The target is the bacterial 50S ribosomal protein L32.

Target sequence: MPRKKRAKSKLGKDKRRKHRHWQVTVFYNDGERFARVYIDRDKAQRFAGRQKRSPVVRSARILEVN

Starting antibody Fv, numbered sequentially along each chain: VH: QVQLVQSGAEVKKPGSSVKVSCKASGYTYTDGGSSWVRQAPGQGLEYLGYIFLSDGKTNYNEKFKGRVTITADKSTSTAYMELSSLRSEDTAVYYCARYDSDSETGKPKIVWGQGTMVTVSS VL: DVVMTQSPLSLPVTLGQPASISCRSSQSLLASNGKIYLNWFQQRPGQSPRRLIYKASNRASGVPDRFSGSGSGTDFTLKISRVEAEDVGVYYCMQTYTKPSTFGQGTKLEIK

Structure prediction before any mutation:
């Protein structure tokens, strides 16, 4: 499953530790699943919402992960 | 390996209800879905609906107009399908299926129960 | 509901010969993500169904190479390159493009 890398900040690359991660898992009508990880909760929620509107999607789930 | 074991055959009178159980054995009953399909004697397959295990949400084929209720009990790893107001045309083998995916590859994976014959006759 | 139409409904085949089963959907099964939500199932006599093909052309785990799926849009084909005795049964196409999922009528494959 692909994982979205944490975006770099203007403060520097070394500050990326300790971020909360949000995994969106998409469940399709045919049993396939796909997961993507976000550090931006709002982006995770928007992605999940768009996926739930797709006719081929059964559901999408967001979980905080380490 | 996940296995699905269904409850035994039933003979019912018109107007009654039937509740078929589908017990999963294996390692994971925390997400994915439990789906239900039926097959009348000598006929093709017909989709009834599913329950999504992580949130309990259901989706039903409107053909059954609220006669179908699908539930799950995570503590016993068992899904249930209840069909009410039975008619003779509901005579069929009822199958449960777990339409899941391999957690490492994401590829679809389906496991089927053995089927439960429900006979509706007066 | 999406109507799935199979042909032929009965398919007698000589052992070792190829077999071909057609399935047509009442609307396109091509989703906006570029994937085609068409499945093929096999049901041997007295057994539960088994998925052979998903997304029109992908073989499910454990399915022999002699099974292949093709097609796009509304027209789909399941091929068996060399029929074996164990291939006897009924074959169903099924769409998972939209709810409710729907099956074709089935094609009974027999050895003549």

All structures and binding effects described here are computed predictions, not measurements.

Q: VL Lys99, in CDR-L3, hydrogen-bonds to the backbone of target Val57. What does Lys99Gly do?

A: The candidate is predicted to bind worse than the starting design, which remains the reference. No reliable pose emerges. Glycine removes the side chain and may make the loop too flexible.

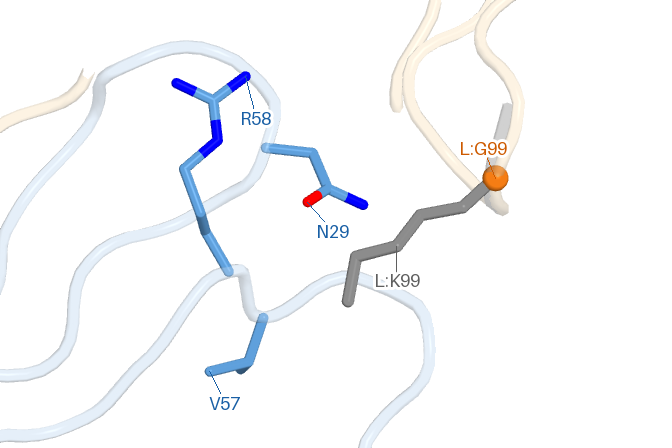
VL Lys99Gly is overlaid on the earlier pose near target Asn29, Val57 and Arg58, with the old side chain gray, the new residue orange and the target blue. The close-ups each come from a single predicted structure, whose polar contacts are dashed; a bond that most other predictions lack is treated as absent in the text.

Q: VH Gly106, in CDR-H3, has no stable target contact. How does Gly106Asn fare?

A: It is predicted to be neutral. Asparagine finds no lasting partner either, and the reference stands.

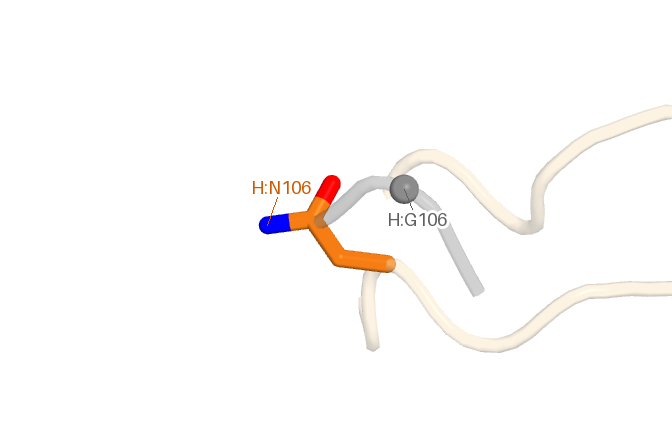
VH Gly106Asn is shown with the old binder overlaid on the new pose and no target residue nearby.

Q: VH Gly32, in CDR-H1, grazes target Phe27 and Arg33. What follows from Gly32Lys?

A: The predicted effect is negative, and the candidate cannot be placed with confidence. A long, positive side chain may crowd this spot or repel target Arg33.

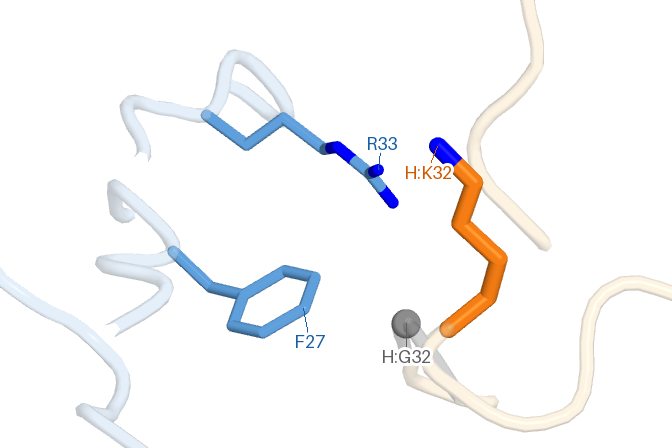
VH Gly32Lys appears beside target Phe27 and Arg33.

Q: VL Tyr37, in CDR-L1, rests against target Tyr28, Asp30 and Val56, while VL Lys99 bonds to target Val57. What happens with VL Tyr37Met and Lys99His together?

A: Predicted binding is about unchanged. Methionine keeps the contacts with target Tyr28 and Val56, but histidine has no steady partner. The pose shifts: VH Tyr47 and Tyr50 leave target Arg58, VH Tyr50 engages target Asn29, and VH Gly33 forms a backbone hydrogen bond with target Gly31. Gains and losses may cancel.

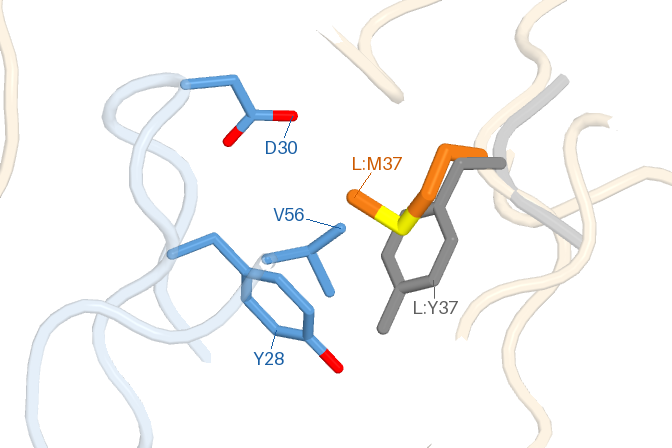
VL Tyr37Met is shown near target Tyr28, Asp30 and Val56, with the old binder overlaid on the new pose.

Q: VH Tyr99, in CDR-H3, lies against target Asp30 and Gly31. How does Tyr99Trp compare?

A: This mutation is predicted to be neutral. Tryptophan retains the contact with target Asp30. VH Asp100 gains a salt bridge to target Arg33, perhaps offsetting the lost bond between VH Tyr47 and target Arg58.

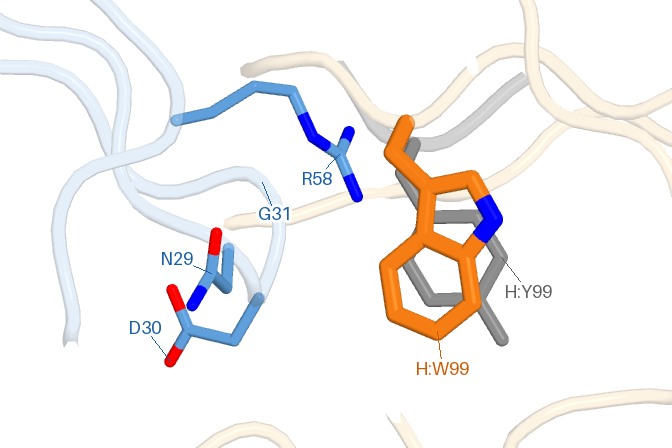
VH Tyr99Trp appears with target Asn29, Asp30, Gly31 and Arg58.

Q: VH Gly33, in CDR-H1, has no steady partner, and VL Thr98, in CDR-L3, brushes target Pro55. What do VH Gly33Asp and VL Thr98Gln do?

A: The predicted effect is positive, and this candidate becomes the reference. The aspartate forms a salt bridge with target Arg58, while the glutamine makes no stable contact. New hydrogen bonds join VH Asp55 to target Ser59 and VL Ser101 to target Asn29. Charge pairing is a plausible cause, though this comparison cannot separate the mutations.

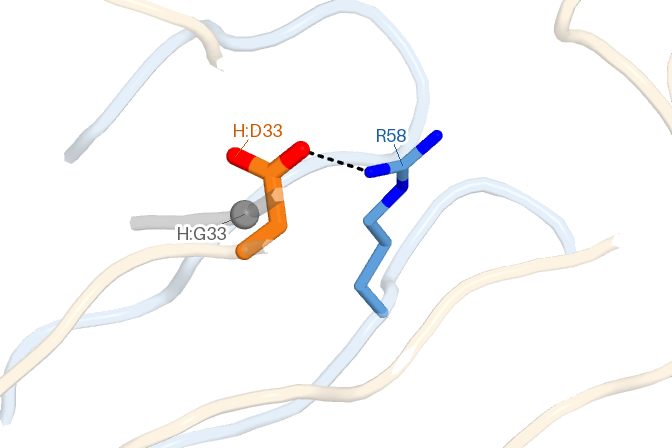
VH Gly33Asp is shown beside target Arg58.

Q: VH Ser101, in CDR-H3, has no lasting contact. VL Lys99 now touches target Asn29 as well as bonding to target Val57. What comes of VH Ser101Tyr with VL Lys99Pro?

A: The pair is predicted to be deleterious. Tyrosine bonds to the backbone of target Gly31 and Arg33, and proline meets target Pro55, but the bonds from VL Lys99 and VL Ser101 disappear. Proline may distort CDR-L3, although either mutation could be responsible.

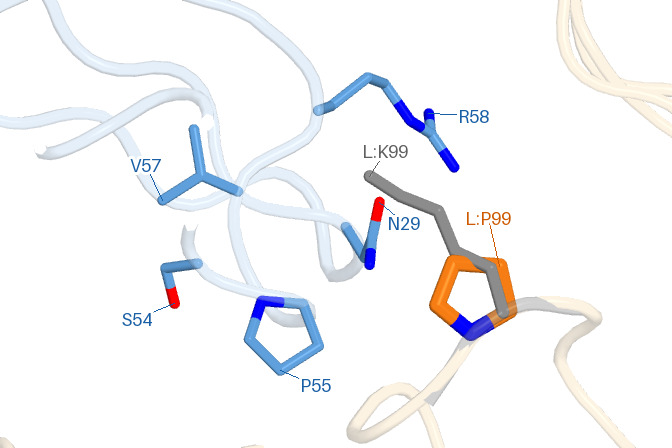
VL Lys99Pro appears near target Asn29, Pro55, Val57 and Arg58.

Q: VH Tyr50, in CDR-H2, lies against target Arg58, and VL Ser101, in CDR-L3, hydrogen-bonds to target Asn29. How do VH Tyr50Arg and VL Ser101Val fare?

A: The candidate is predicted to bind far worse, and it has no dependable pose. Arginine may repel target Arg58, while valine lacks serine's bonding hydroxyl. Either or both could explain the loss.

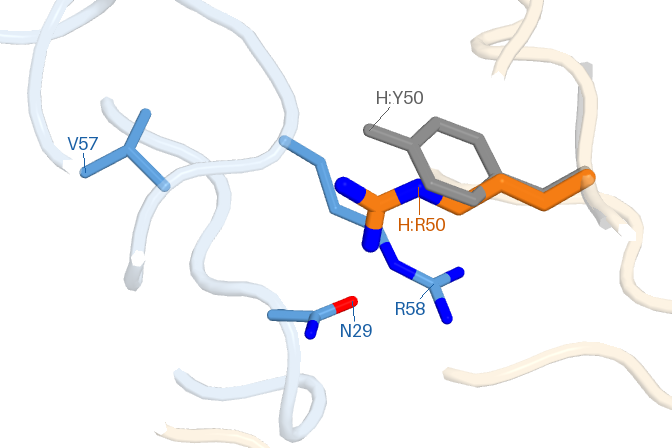
VH Tyr50Arg is overlaid on the earlier pose near target Asn29, Val57 and Arg58.

Q: VH Ser101 lacks a steady partner. What does VH Ser101Tyr do alone?

A: It is predicted to be neutral. This time tyrosine makes no stable contact, which points toward VL Lys99Pro as the liability in their earlier pairing.

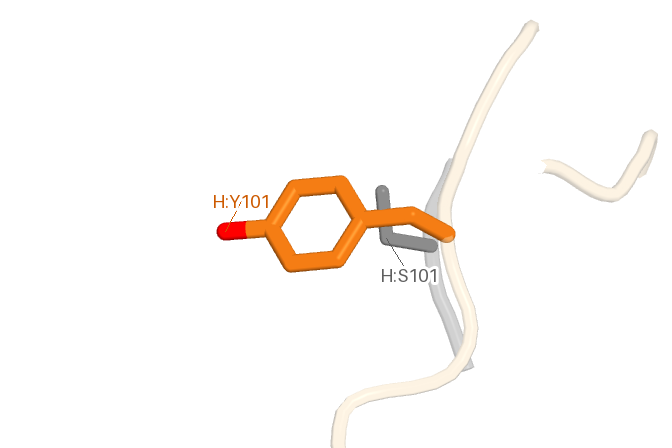
VH Ser101Tyr is shown with no target residue close enough to draw.

Q: VH Ser35, in CDR-H1, hydrogen-bonds to target Arg58, and VL Lys99 contacts target Asn29 and Val57. What follows from VH Ser35Asp with VL Lys99Leu?

A: Predicted binding stays level, so neither is kept. Aspartate forms a salt bridge with target Arg58, and leucine still touches target Asn29 but loses the Val57 bond. With VH Asp33 already present, a second acid may add little, or its gain may be offset by losses such as VH Tyr99 leaving that arginine.

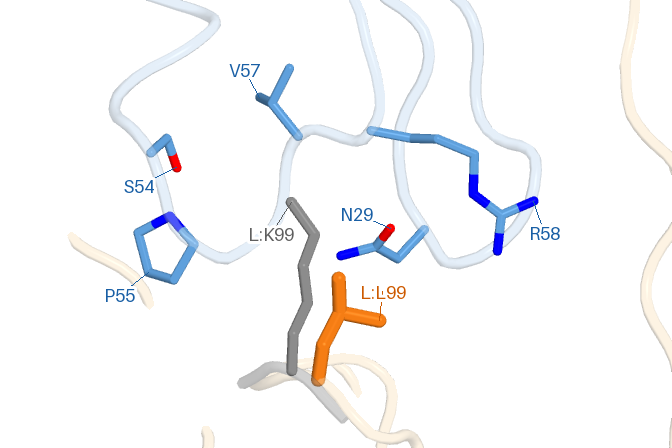
VL Lys99Leu appears near target Asn29, Pro55, Val57 and Arg58.

Q: VH Tyr29, in CDR-H1, has no stable contact, while VL Thr96, in CDR-L3, sits against target Asn29 and Asp30. What about VH Tyr29Ser with VL Thr96Leu?

A: The predicted effect is neutral. Serine remains unengaged, while leucine preserves both contacts and bonds to target Asn29 through its backbone. That bond needs no particular side chain, which may explain the tolerance.

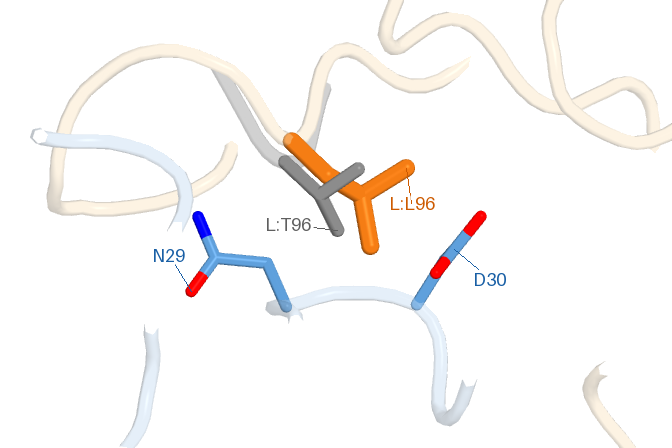
VL Thr96Leu is shown with target Asn29 and Asp30.

Q: VL Lys99 touches target Asn29 and bonds to target Val57. What does Lys99Pro do alone?

A: It is predicted to be deleterious. Proline only grazes target Asn29 and Pro55, and VH Asp55 and VL Ser101 lose their hydrogen bonds to the target. Histidine and leucine also gave up the Val57 bond, yet were tolerated in paired mutations, so proline and glycine may instead upset the loop's shape.

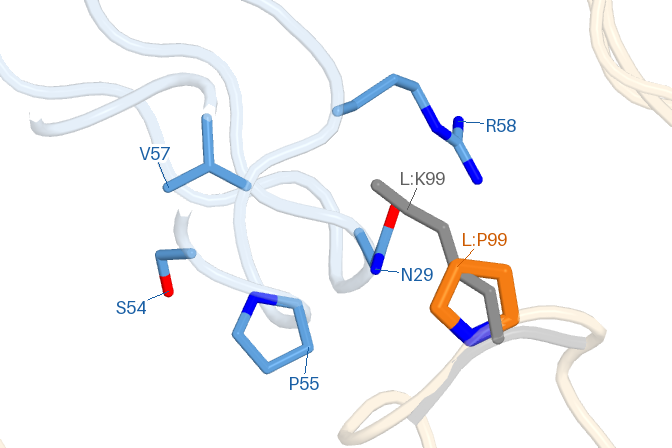
VL Lys99Pro is shown among target Asn29, Pro55, Val57 and Arg58.

Q: VH Glu104, in CDR-H3, has no persistent target contact. How does Glu104Thr compare?

A: No real change in binding is predicted. Threonine is equally unengaged, suggesting that this negative charge contributes little without a partner.

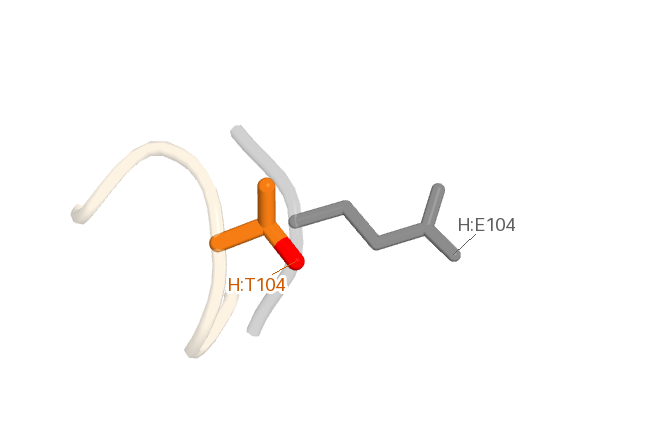
VH Glu104Thr appears with no target residue nearby.

Q: VH Phe52, in CDR-H2, rests on target Phe27 and Ser59. VH Tyr99 now bonds to the backbone of target Asn29 and touches target Asp30, Gly31 and Arg58. What do VH Phe52Tyr and Tyr99Ile do together?

A: Their predicted effect is negative. VH Tyr52 keeps target Ser59 but loses Phe27, while VH Ile99 loses the hydrogen bond and only skims its other partners. Isoleucine probably lacks the necessary reach, although the added hydroxyl at VH 52 may also be costly.

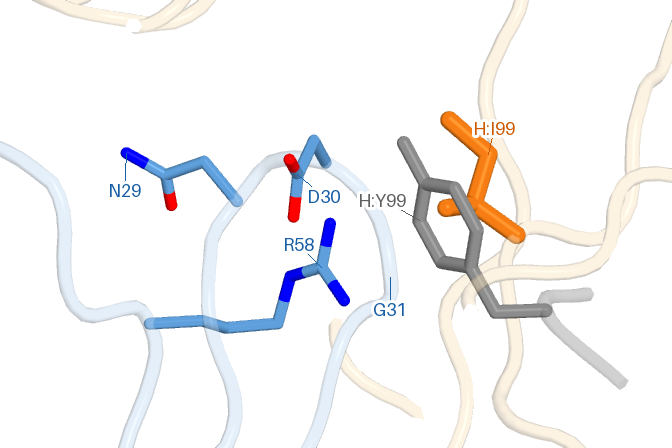
VH Tyr99Ile is shown with target Asn29, Asp30, Gly31 and Arg58.

Q: VH Asp33 pairs with target Arg58, and VH Tyr99 contacts target Asn29, Asp30, Gly31 and Arg58. What results from VH Asp33Gly with Tyr99Trp?

A: This candidate is predicted to bind worse. The salt bridge disappears, and tryptophan retains only target Asp30 and Arg58. Since Tyr99Trp was neutral in the starting design, losing the aspartate is the likelier cause.

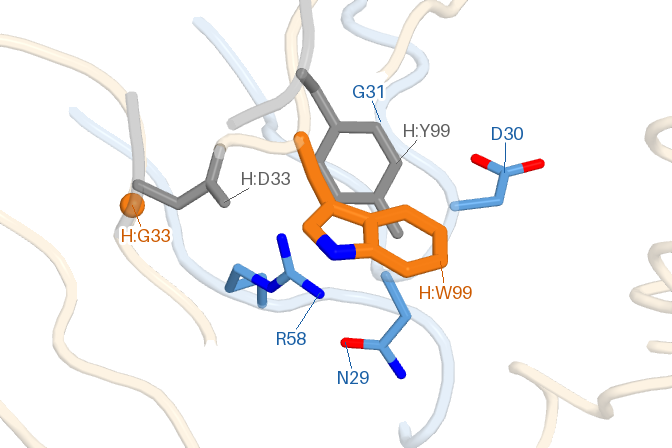
VH Tyr99Trp and Asp33Gly appear with target Asn29, Asp30, Gly31 and Arg58.

Q: VH Phe52 contacts target Phe27 and Ser59. How does Phe52Leu fare?

A: The candidate is predicted to bind far better and becomes the reference. Leucine nestles against target Phe27 and Arg58, and VH Asp33 and Tyr99 now reach that phenylalanine too. VH Asp31 loses its packing against target Arg61, and VH Asp55 its bond to target Ser59. A smaller, branched hydrophobic side chain may let its neighbours close in where phenylalanine or tyrosine does not.

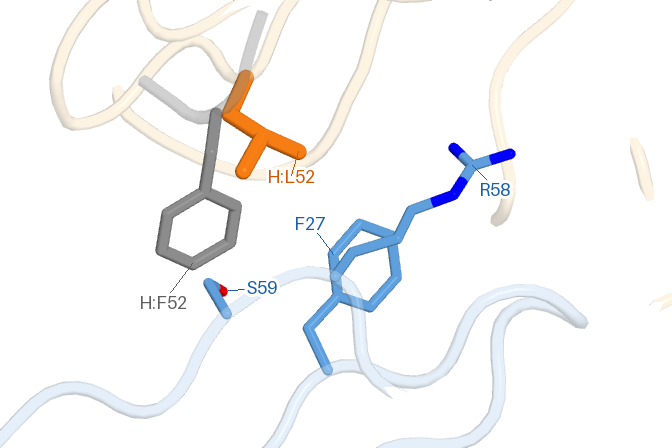
VH Phe52Leu is shown beside target Phe27, Arg58 and Ser59.

Q: VH Gly32 lightly touches target Phe27 and Arg33, and VH Tyr50 lies against target Arg58. What happens with VH Gly32Val and Tyr50Arg?

A: The pair is predicted to be strongly deleterious. Valine only brushes target Arg33. The new arginine hydrogen-bonds to target Asn29 but puts positive charge beside target Arg58, which loses its bonds to VH Ser35 and Tyr47. Repulsion would fit both candidates containing Tyr50Arg, though neither isolates it, and valine may also crowd CDR-H1.

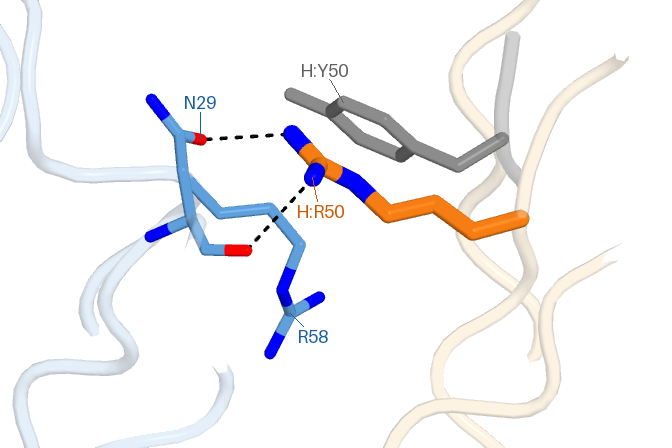
VH Tyr50Arg appears with target Asn29 and Arg58.

Q: VH Asp33 touches target Phe27 and forms a salt bridge with target Arg58. What does Asp33Gly do alone?

A: The predicted effect is strongly negative. Glycine scarcely reaches target Arg58, and both it and VH Tyr99 lose contact with target Phe27. This isolates the aspartate's importance, which probably reflects both charge pairing and support for nearby packing.

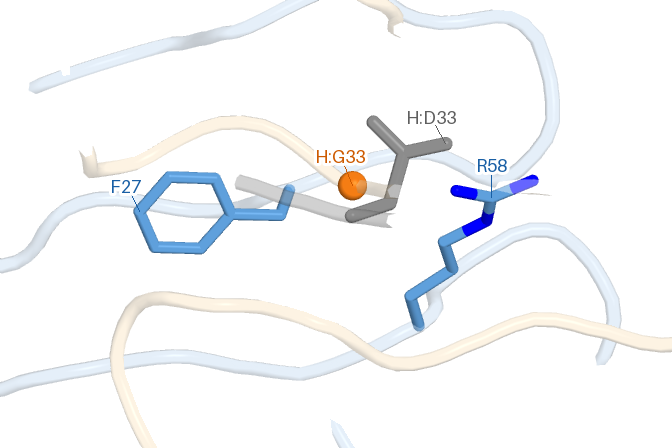
VH Asp33Gly is shown beside target Phe27 and Arg58.

The best design overall carries VH Gly33Asp, VH Phe52Leu and VL Thr98Gln. It is predicted to bind far better than the starting design, with moderate confidence in the modelled interface.

Final sequence: VH: QVQLVQSGAEVKKPGSSVKVSCKASGYTYTDGDSSWVRQAPGQGLEYLGYILLSDGKTNYNEKFKGRVTITADKSTSTAYMELSSLRSEDTAVYYCARYDSDSETGKPKIVWGQGTMVTVSS VL: DVVMTQSPLSLPVTLGQPASISCRSSQSLLASNGKIYLNWFQQRPGQSPRRLIYKASNRASGVPDRFSGSGSGTDFTLKISRVEAEDVGVYYCMQTYQKPSTFGQGTKLEIK

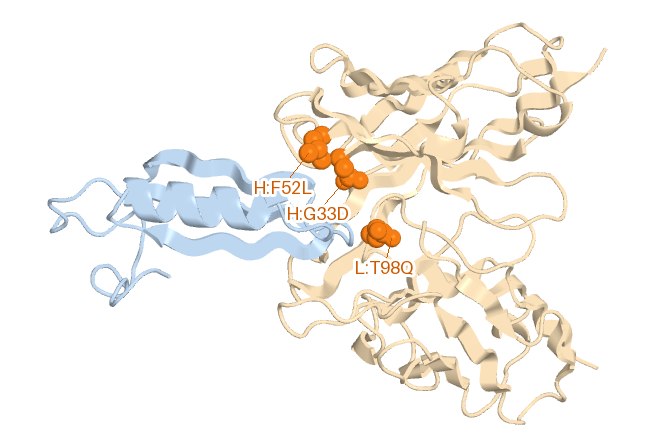
The whole final complex shows the target in pale blue, the binder in pale orange and the side chains that differ from the start as orange spheres.

The predictions favor a binder that surrounds target Arg58 and Phe27. The clearest preferences are aspartate at VH 33 and a compact hydrophobic leucine at VH 52. Around them, VH Ser35 and framework VH Tyr47 hydrogen-bond to the arginine, and VH Tyr50 lies against it. The aromatic VH Tyr99 links this patch to the target's Asn29–Gly31 turn.

On the VL side, the favored model pairs positive Lys35 and Lys55 with the acidic patch of target Asp30 and Glu32. VL Arg51 bonds to the backbone of target Asp30, VL Tyr37 covers target Asp30 and Val56, and VL Thr96, Lys99 and Ser101 gather around target Asn29. Most of these contacts are not tested individually, and VL Gln98 has no demonstrated benefit of its own.

The predictions disfavor glycine or proline at VL 99, lysine at VH 32 and loss of VH Asp33. Paired mutations also argue, less directly, against arginine at VH 50 and isoleucine at VH 99. The substitutions tried at the unengaged VH positions 101, 104 and 106 offer no predicted gain.